Designing a nanobody against a Frankiaceae DUF3090 protein

The target is a DUF3090 domain-containing protein from Frankiaceae, possibly just one domain of it. The site combines a helix, a neighbouring strand and nearby loops.

Target sequence: MQRFVFDPPERFVVGTVGQPGERAFYLQAAQSGQLVTIGLEKAEVTALAEGLSALLGQVGQQQGVPVPAAADVEVDLAPLQAPFEEDFHLGQLTVSWDGRRVFVEAAGLSQSQLGAPVSEEDLDSLRVGLSIQQTRAFIERARSIVAAGRPSCVLCGRPDGPDGHFCPRLN

Starting nanobody: EVQLVESGGGLVQPGGSLTLSCAASGFTFSDDYFAWYRQAPGKKRELVAFISEKGSTFYMDSVKGRFTISRDNAKNSVYLQMNSLRAEDTAVYYCAARSDDEDDPSWGQGTLVTVSS

Here is the predicted structure of the unmutated complex.
């Protein structure tokens, strides 16, 4: 059982590895030379992005603070870090706000979710604390990854869209 | 055709419990993802909880520890166990389903939950 707490992480992203139609999705967090890689599914990435977006909307209303638009944040476009060996596979996600920062908590599958006999257990987990800016940037990358499901551009590191993208280095 | 039918809503006092059920038909249930959403008067519909085809879950903080989403593939049903209910949980609750091939979820008709003294 491993418990990771990165508050804040130096990097927190979702991405894909593999060919179209056979992509593996991973959530990665890094801090101080540690890398945590969590396996998950496309639908879970969608749910996370949706939940964080809803949370930011609630925070913006409650705090009276503007939530950054997609165009106002710098999105991490770099590829996922190898190797892609999962520290655990996602079983539960929670998003929260503590009055100052957004938290994402990810835990592995419980014995009951795997169909095993019930037992007491500690699950592998990751907790990250994010600024509003980091959260918006994460959402934008996650939406791009879900919508496209494509590898990152080898020249600029941005995910390809359905028709590609305007890569400044191709012209 | 896909159909989702919610049931189990009602009037309950603060601190009480309810179990919502969502019966699904016209699906390959085991391959689909399910969620509960809610919409309070004058507010946008918001995600409450999600369960994947493999049983992984997602919860918004406002319900974590009080609500539990589950699925029973043999009964083609999804459940939301709601405990320690509060006035702010008052809403119409919607079951939603999605497959990997669809951009928009399929929605049920909703079931009203009222938490009031």
């Amino acid at each position: 059982m491993q418990r990771f707490v990165f508050d804040p992480p130096e990097r927190f992203v979702v991405g894909t590895v593999g060919q179209p139609g056979e992509r593996a999705f991973y959530l990665q967090a890094a801090q101080s030379g540690q890398l945590v890689t969590i396996g998950l599914e496309k639908a879970e990435v969608t749910a996370l992005a949706e939940g964080l977006s809803a949370l930011l909307g609630q925070v913006g209303q409650q705090q009276g603070v503007p939530v950054p638009a997609a165009a106002d944040v710098e999105v991490d476009l770099a590829p996922l870090q190898a190797p892609f060996e999962e520290d655990f596979h996602l079983g539960q996600l929670t998003v929260s706000w503590d009055g100052r920062r957004v938290f994402v908590e990810a835990a592995g599958l419980s014995q009951s979710q795997l169909g095993a006999p019930v037992s007491e257990e500690d699950l592998d987990s990751l907790r990250v604390g994010l600024s509003i800016q980091q959260t918006r940037a994460f959402i934008e990358r996650a939406r791009s990854i879900v919508a496209a499901g494509r590898p990152s551009c080898v020249l600029c590191g941005r995910p390809d869209g359905p028709d590609g993208h305007f890569c400044p280095r191709l012209n | 055709e896909v159909q989702l039918v919610e049931s189990g809503g009602g009037l309950v006092q603060p601190g009480g419990s309810l179990t919502l059920s969502c019966a699904a038909s016209g699906f390959t249930f085991s391959d689909d993802y399910f969620a509960w959403y809610r919409q309070a008067p004058g507010k946008k519909r918001e995600l409450v909880a999600f369960i994947s085809e493999k049983g992984s879950t997602f919860y918004m903080d406002s319900v974590k520890g009080r609500f539990t989403i589950s699925r029973d593939n043999a009964k083609n049903s999804v459940y939301l166990q709601m405990n320690s209910l509060r006035a702010e949980d008052t809403a119409v609750y919607y079951c939603a389903a999605r497959s990997d091939d669809e951009d928009d979820p399929s929605w049920g008709q909703g079931t009203l939950v009222t938490v009031s003294s």

All structures and binding outcomes here are computer predictions, not measurements. Numbering runs sequentially along each chain rather than following an antibody scheme.

At the start, the binder's CDR2 and adjoining framework pair their backbone with the target strand from Gly91 to Val95. Binder Phe50 lies against the helix, and Phe58 sits between helix and strand. Each variant below makes one substitution in the parent, meaning the best design so far.

R98N replaces a CDR3 arginine that only grazes target Thr46. Predicted binding is essentially unchanged, so the parent stays. Asn98 finds no lasting contact, and the arginine probably contributes little in this pose.

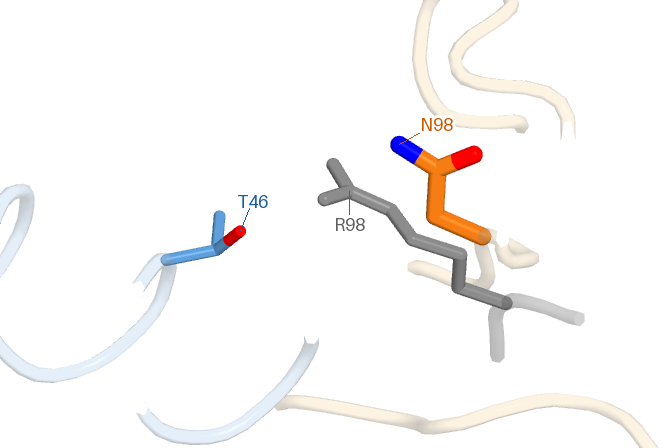
R98N near target Thr46, with the old side chain in gray, the new one in orange and target residues in blue. These views use one predicted model apiece and draw its polar contacts as dashes; the text counts only contacts that most of the models share.

S52N changes a CDR2 serine resting against target Glu44. The variant is a poorer predicted binder and is dropped. Asn52 hydrogen-bonds to Glu44, and binder Ser56 gains a hydrogen bond to the backbone of target Gly91. These contacts don't explain the loss, though the larger side chain may fit awkwardly.

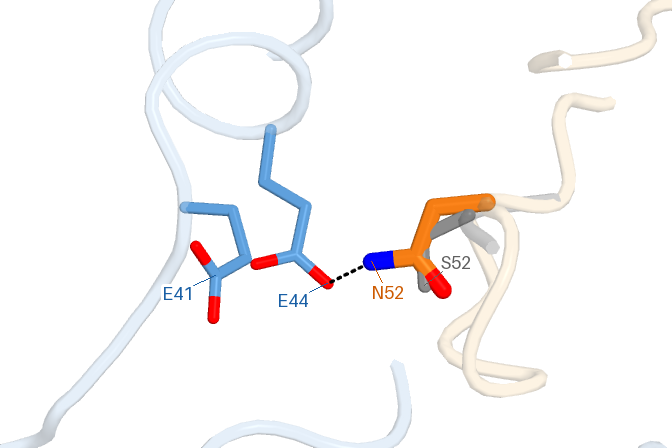
S52N with target Glu41 and Glu44.

F58L alters the CDR2 phenylalanine that contacts target Leu48, Gly51, Leu93 and Val95. It is predicted to boost binding, and this variant becomes the parent. Leu58 keeps Leu48 and Leu93 while trading the others for target Ala47. A smaller, branched side chain may fit the hydrophobic groove between helix and strand better than a flat ring.

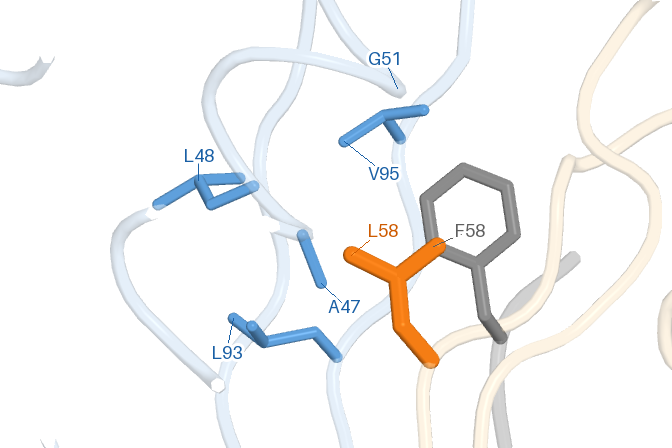
F58L among target Ala47, Leu48, Gly51, Leu93 and Val95.

In CDR3, D101S replaces an aspartate that forms a salt bridge with target Lys42. The prediction hardly moves, and Asp101 stays. Ser101 has no consistent partner, which suggests the bridge is worth little, as is common for ion pairs exposed to water.

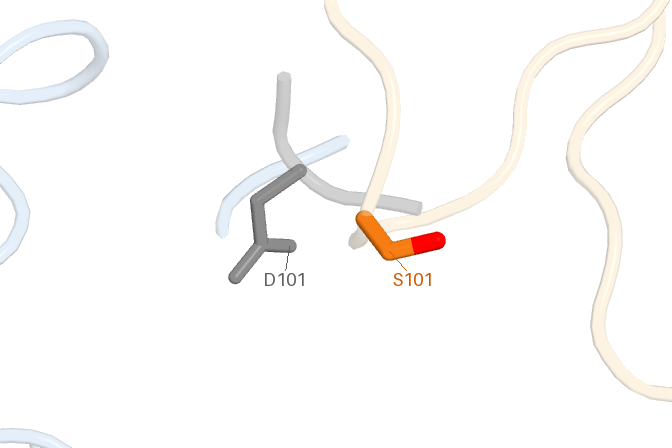
D101S with the old binder overlaid on the new pose and no target residue near enough to draw.

K54R swaps the CDR2 lysine that pairs with target Glu41. The result is a predicted gain, and Arg54 is carried forward. It forms a salt bridge with target Glu44 and hydrogen-bonds to His89 and the Leu90 backbone. Arginine's broad guanidinium group can engage several partners at once, which likely suits this polar corner. A salt bridge also appears between binder Asp103 and target Arg150.

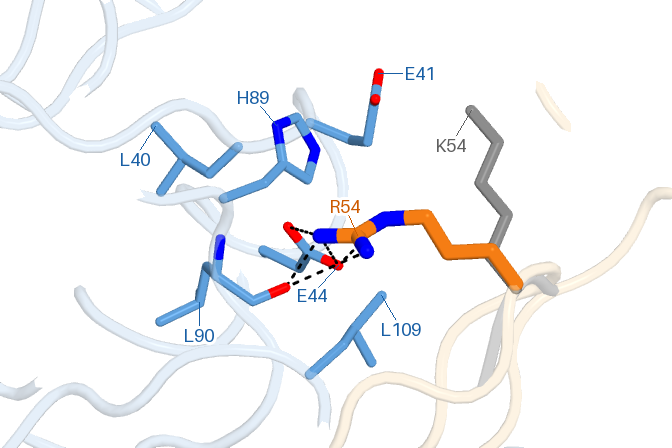
K54R with target Glu41, Glu44, His89 and Leu90.

S56G removes a CDR2 side chain that hydrogen-bonds to target Glu44 and leans on Gly91. It is expected neither to help nor to hurt, and is not kept. Gly56 only brushes those residues, but binder Ser52 settles against Glu44 and Arg54 gains packing and a salt bridge with target Glu41. These adjustments may offset the missing hydroxyl.

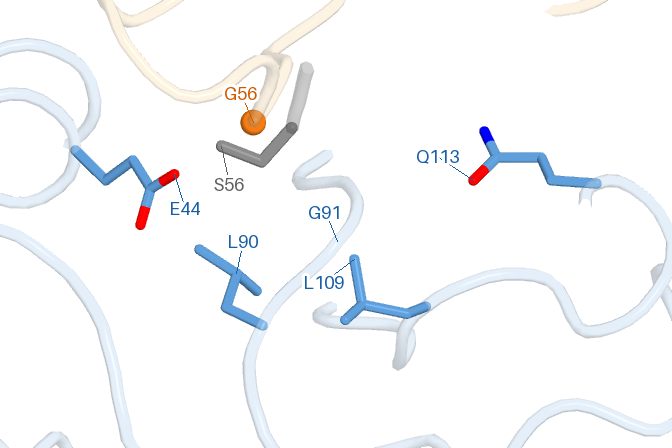
S56G with target Glu44, Leu90 and Gly91.

R54H replaces the CDR2 arginine that engages target Glu44, His89 and Leu90. This is predicted to diminish binding, so Arg54 remains. His54 simply rests on target Glu41, and the bridge from binder Asp103 to target Arg150 disappears, although binder Ser56 gains packing against Glu44. Shorter and mostly neutral, histidine probably lacks the reach and charge this acidic patch favors.

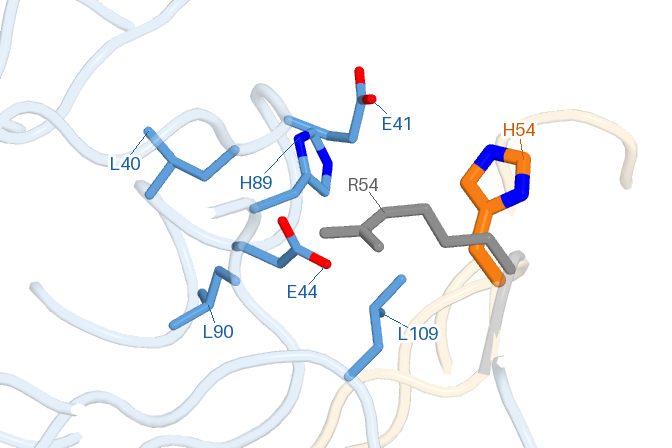
R54H with target Glu41, Glu44, His89 and Leu90.

L58K changes the CDR2 leucine lying against target Ala47, Leu48 and Leu93. The predicted loss is large, and the parent keeps Leu58. The variant cannot be placed reliably on the target, so its contacts are unknown. The likely problem is the cost of burying a charge in a hydrophobic groove.

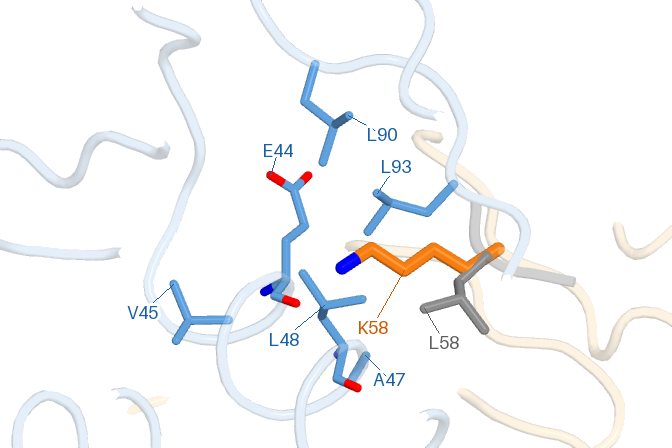
L58K overlaid on the parent's pose, with target Ala47, Leu48 and Leu93.

T57R alters a CDR2 residue whose backbone hydrogen-bonds to that of target Gly91 and Leu93. Predicted binding is about level, leaving the parent as it is. Arg57 preserves the pairing, adds packing and a hydrogen bond with target Gln92, and bonds to the backbone of Gln113, Leu114 and Ala116. The main-chain pairing may be what matters, with the extra bonds only repaying the cost of immobilizing a flexible side chain.

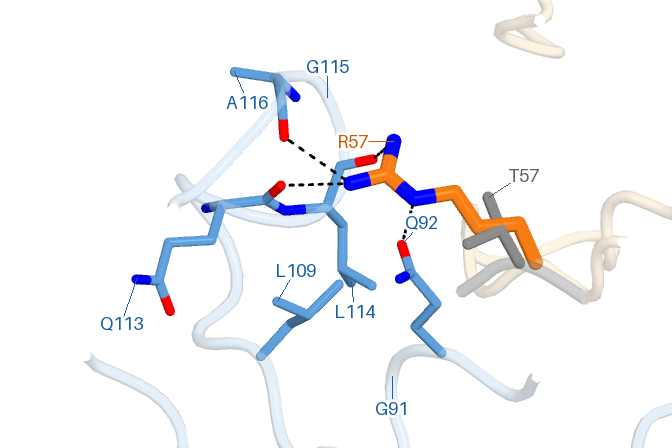
T57R with target Gly91, Gln92, Gln113, Leu114 and Ala116.

In CDR1, Y33N replaces a tyrosine that sits on target Ala43. This variant is a better predicted binder and takes over as parent. Asn33 scarcely reaches Ala43, while binder framework residue Leu47 now meets target Glu50. Removing the ring may let the nanobody settle better on the helix, although the contacts give only indirect support.

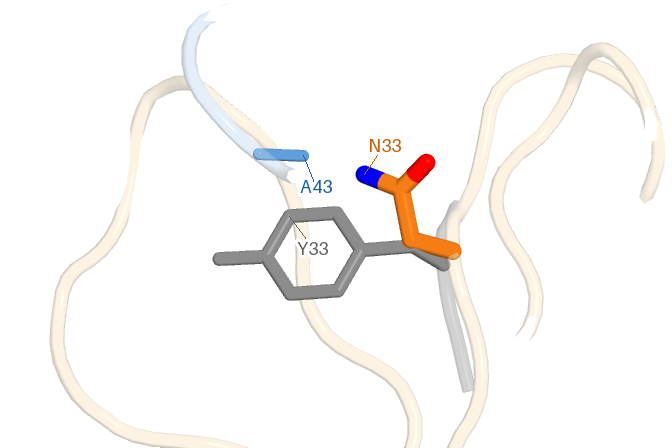
Y33N beside target Ala43.

F50Y adds a hydroxyl to the CDR2 ring covering target Ala43, Glu44 and Ala47. The substitution is expected to hurt binding and is left behind. Tyr50 hydrogen-bonds to the Ala43 backbone but retains packing only with Ala47. Accommodating the hydroxyl plausibly shifts the ring, sacrificing more than the new bond returns.

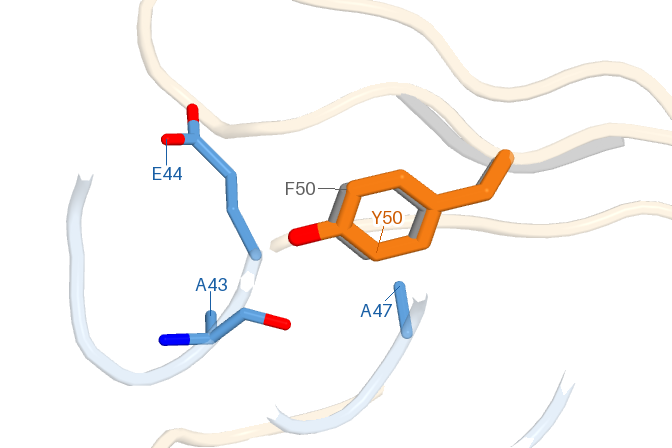
F50Y with target Ala43, Glu44 and Ala47.

D103E lengthens a CDR3 aspartate that has no persistent target contact in the current parent. There is no appreciable predicted change, and Asp103 is retained. Glu103 finds no stable partner either, so extra reach seems to offer nothing here.

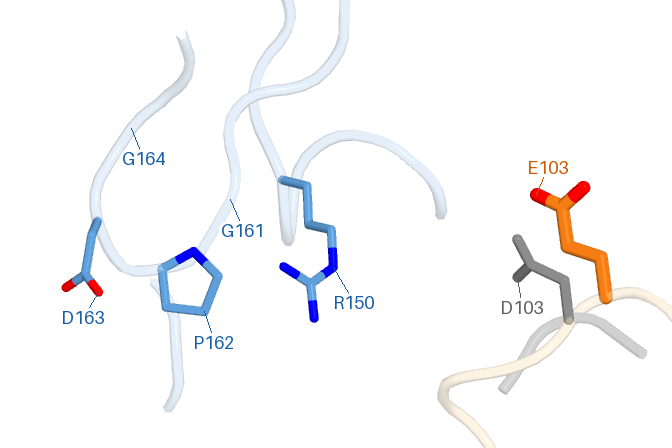
D103E with target Arg150 and the stretch from Gly161 to Gly164.

D100V changes a CDR3 aspartate in light contact with target Lys42 and Ala43. The variant is a comparable predicted binder, and the parent stands. Val100 sits more snugly against both residues, but this small patch apparently adds little.

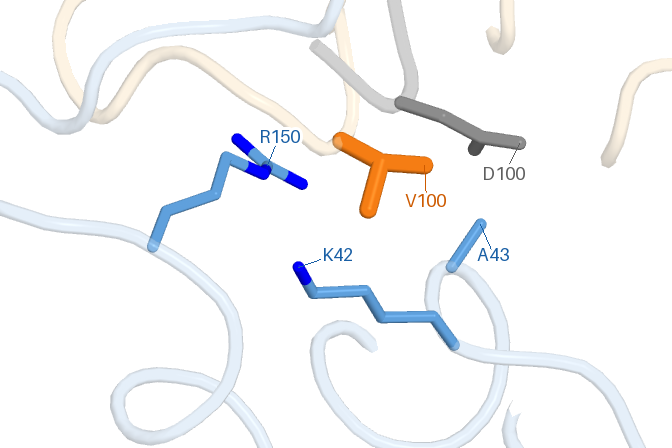
D100V with target Lys42, Ala43 and Arg150.

D103I puts a hydrophobic residue in place of the unengaged CDR3 aspartate. Binding is predicted to stay much the same, so it is not adopted. Ile103 skims target Arg150, while binder Asp100 gains packing with target Lys42 and Ala43 and a backbone hydrogen bond to Thr46. These CDR3 contacts, too, seem to carry little weight.

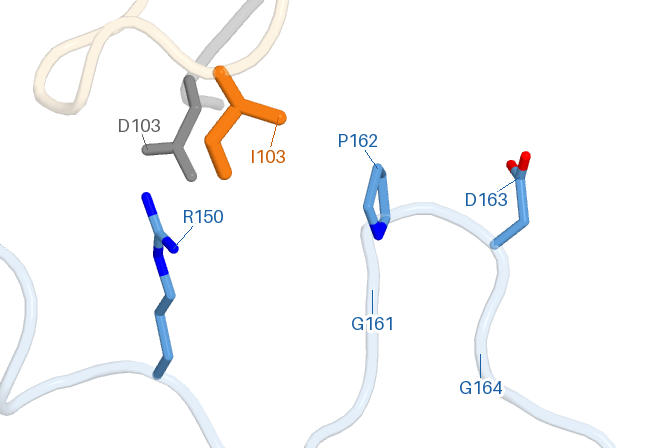
D103I with target Arg150 and the stretch from Gly161 to Gly164.

D100E extends the CDR3 aspartate at the edge of target Lys42 and Ala43. The predicted effect is neutral, and Asp100 stays. Glu100 makes the same glancing contacts with no salt bridge to Lys42, which probably explains the lack of change.

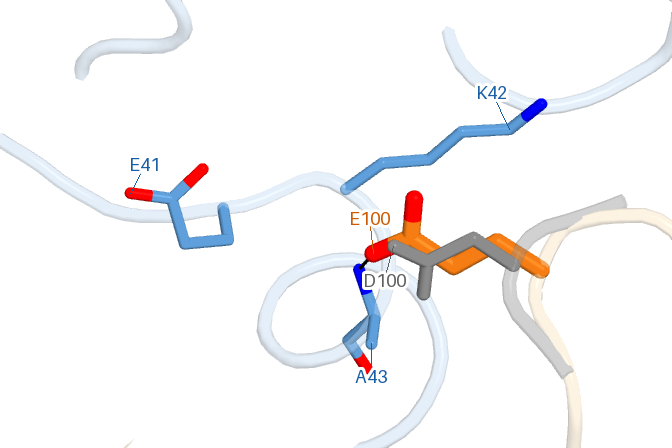
D100E with target Glu41, Lys42 and Ala43.

The best design overall carries F58L, K54R and Y33N. It is a far better predicted binder than the starting nanobody, and its interface is modelled with confidence.

Final nanobody: EVQLVESGGGLVQPGGSLTLSCAASGFTFSDDNFAWYRQAPGKKRELVAFISERGSTLYMDSVKGRFTISRDNAKNSVYLQMNSLRAEDTAVYYCAARSDDEDDPSWGQGTLVTVSS

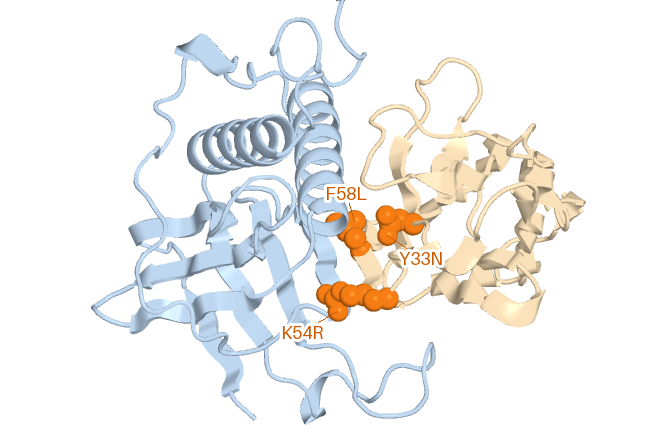
The final complex, with the target in pale blue, the binder in pale orange and the side chains from Y33N, K54R and F58L as orange spheres.

The predictions favor a binder centred on CDR2 and its neighbouring framework. Binder Thr57, Tyr59 and Asp61 pair their backbones with the target strand. Around them, binder Tyr37, Leu47 and Arg98 meet target Glu50, binder Glu46 bonds to target Gln58, binder Met60 covers target Gly51 and Val95, and binder Lys64 reaches target Thr94 and Glu120. Most of these supporting positions are untested, and the Arg98 salt bridge is absent from the parent in which that residue is substituted.

For side chains, the predictions favor a compact hydrophobic residue at binder position 58, arginine at 54 facing target Glu44 and the adjacent loop, and phenylalanine at 50 against the helix. They prefer serine to asparagine at 52 and asparagine to tyrosine at 33. The main thing to avoid is lysine in the groove at 58, followed by histidine at 54 and tyrosine at 50. The substitutions tried at 56, at 57 and across CDR3 leave predicted binding about the same even when they add contacts, so this target appears to reward good fit at a few positions more than extra contacts around the rim.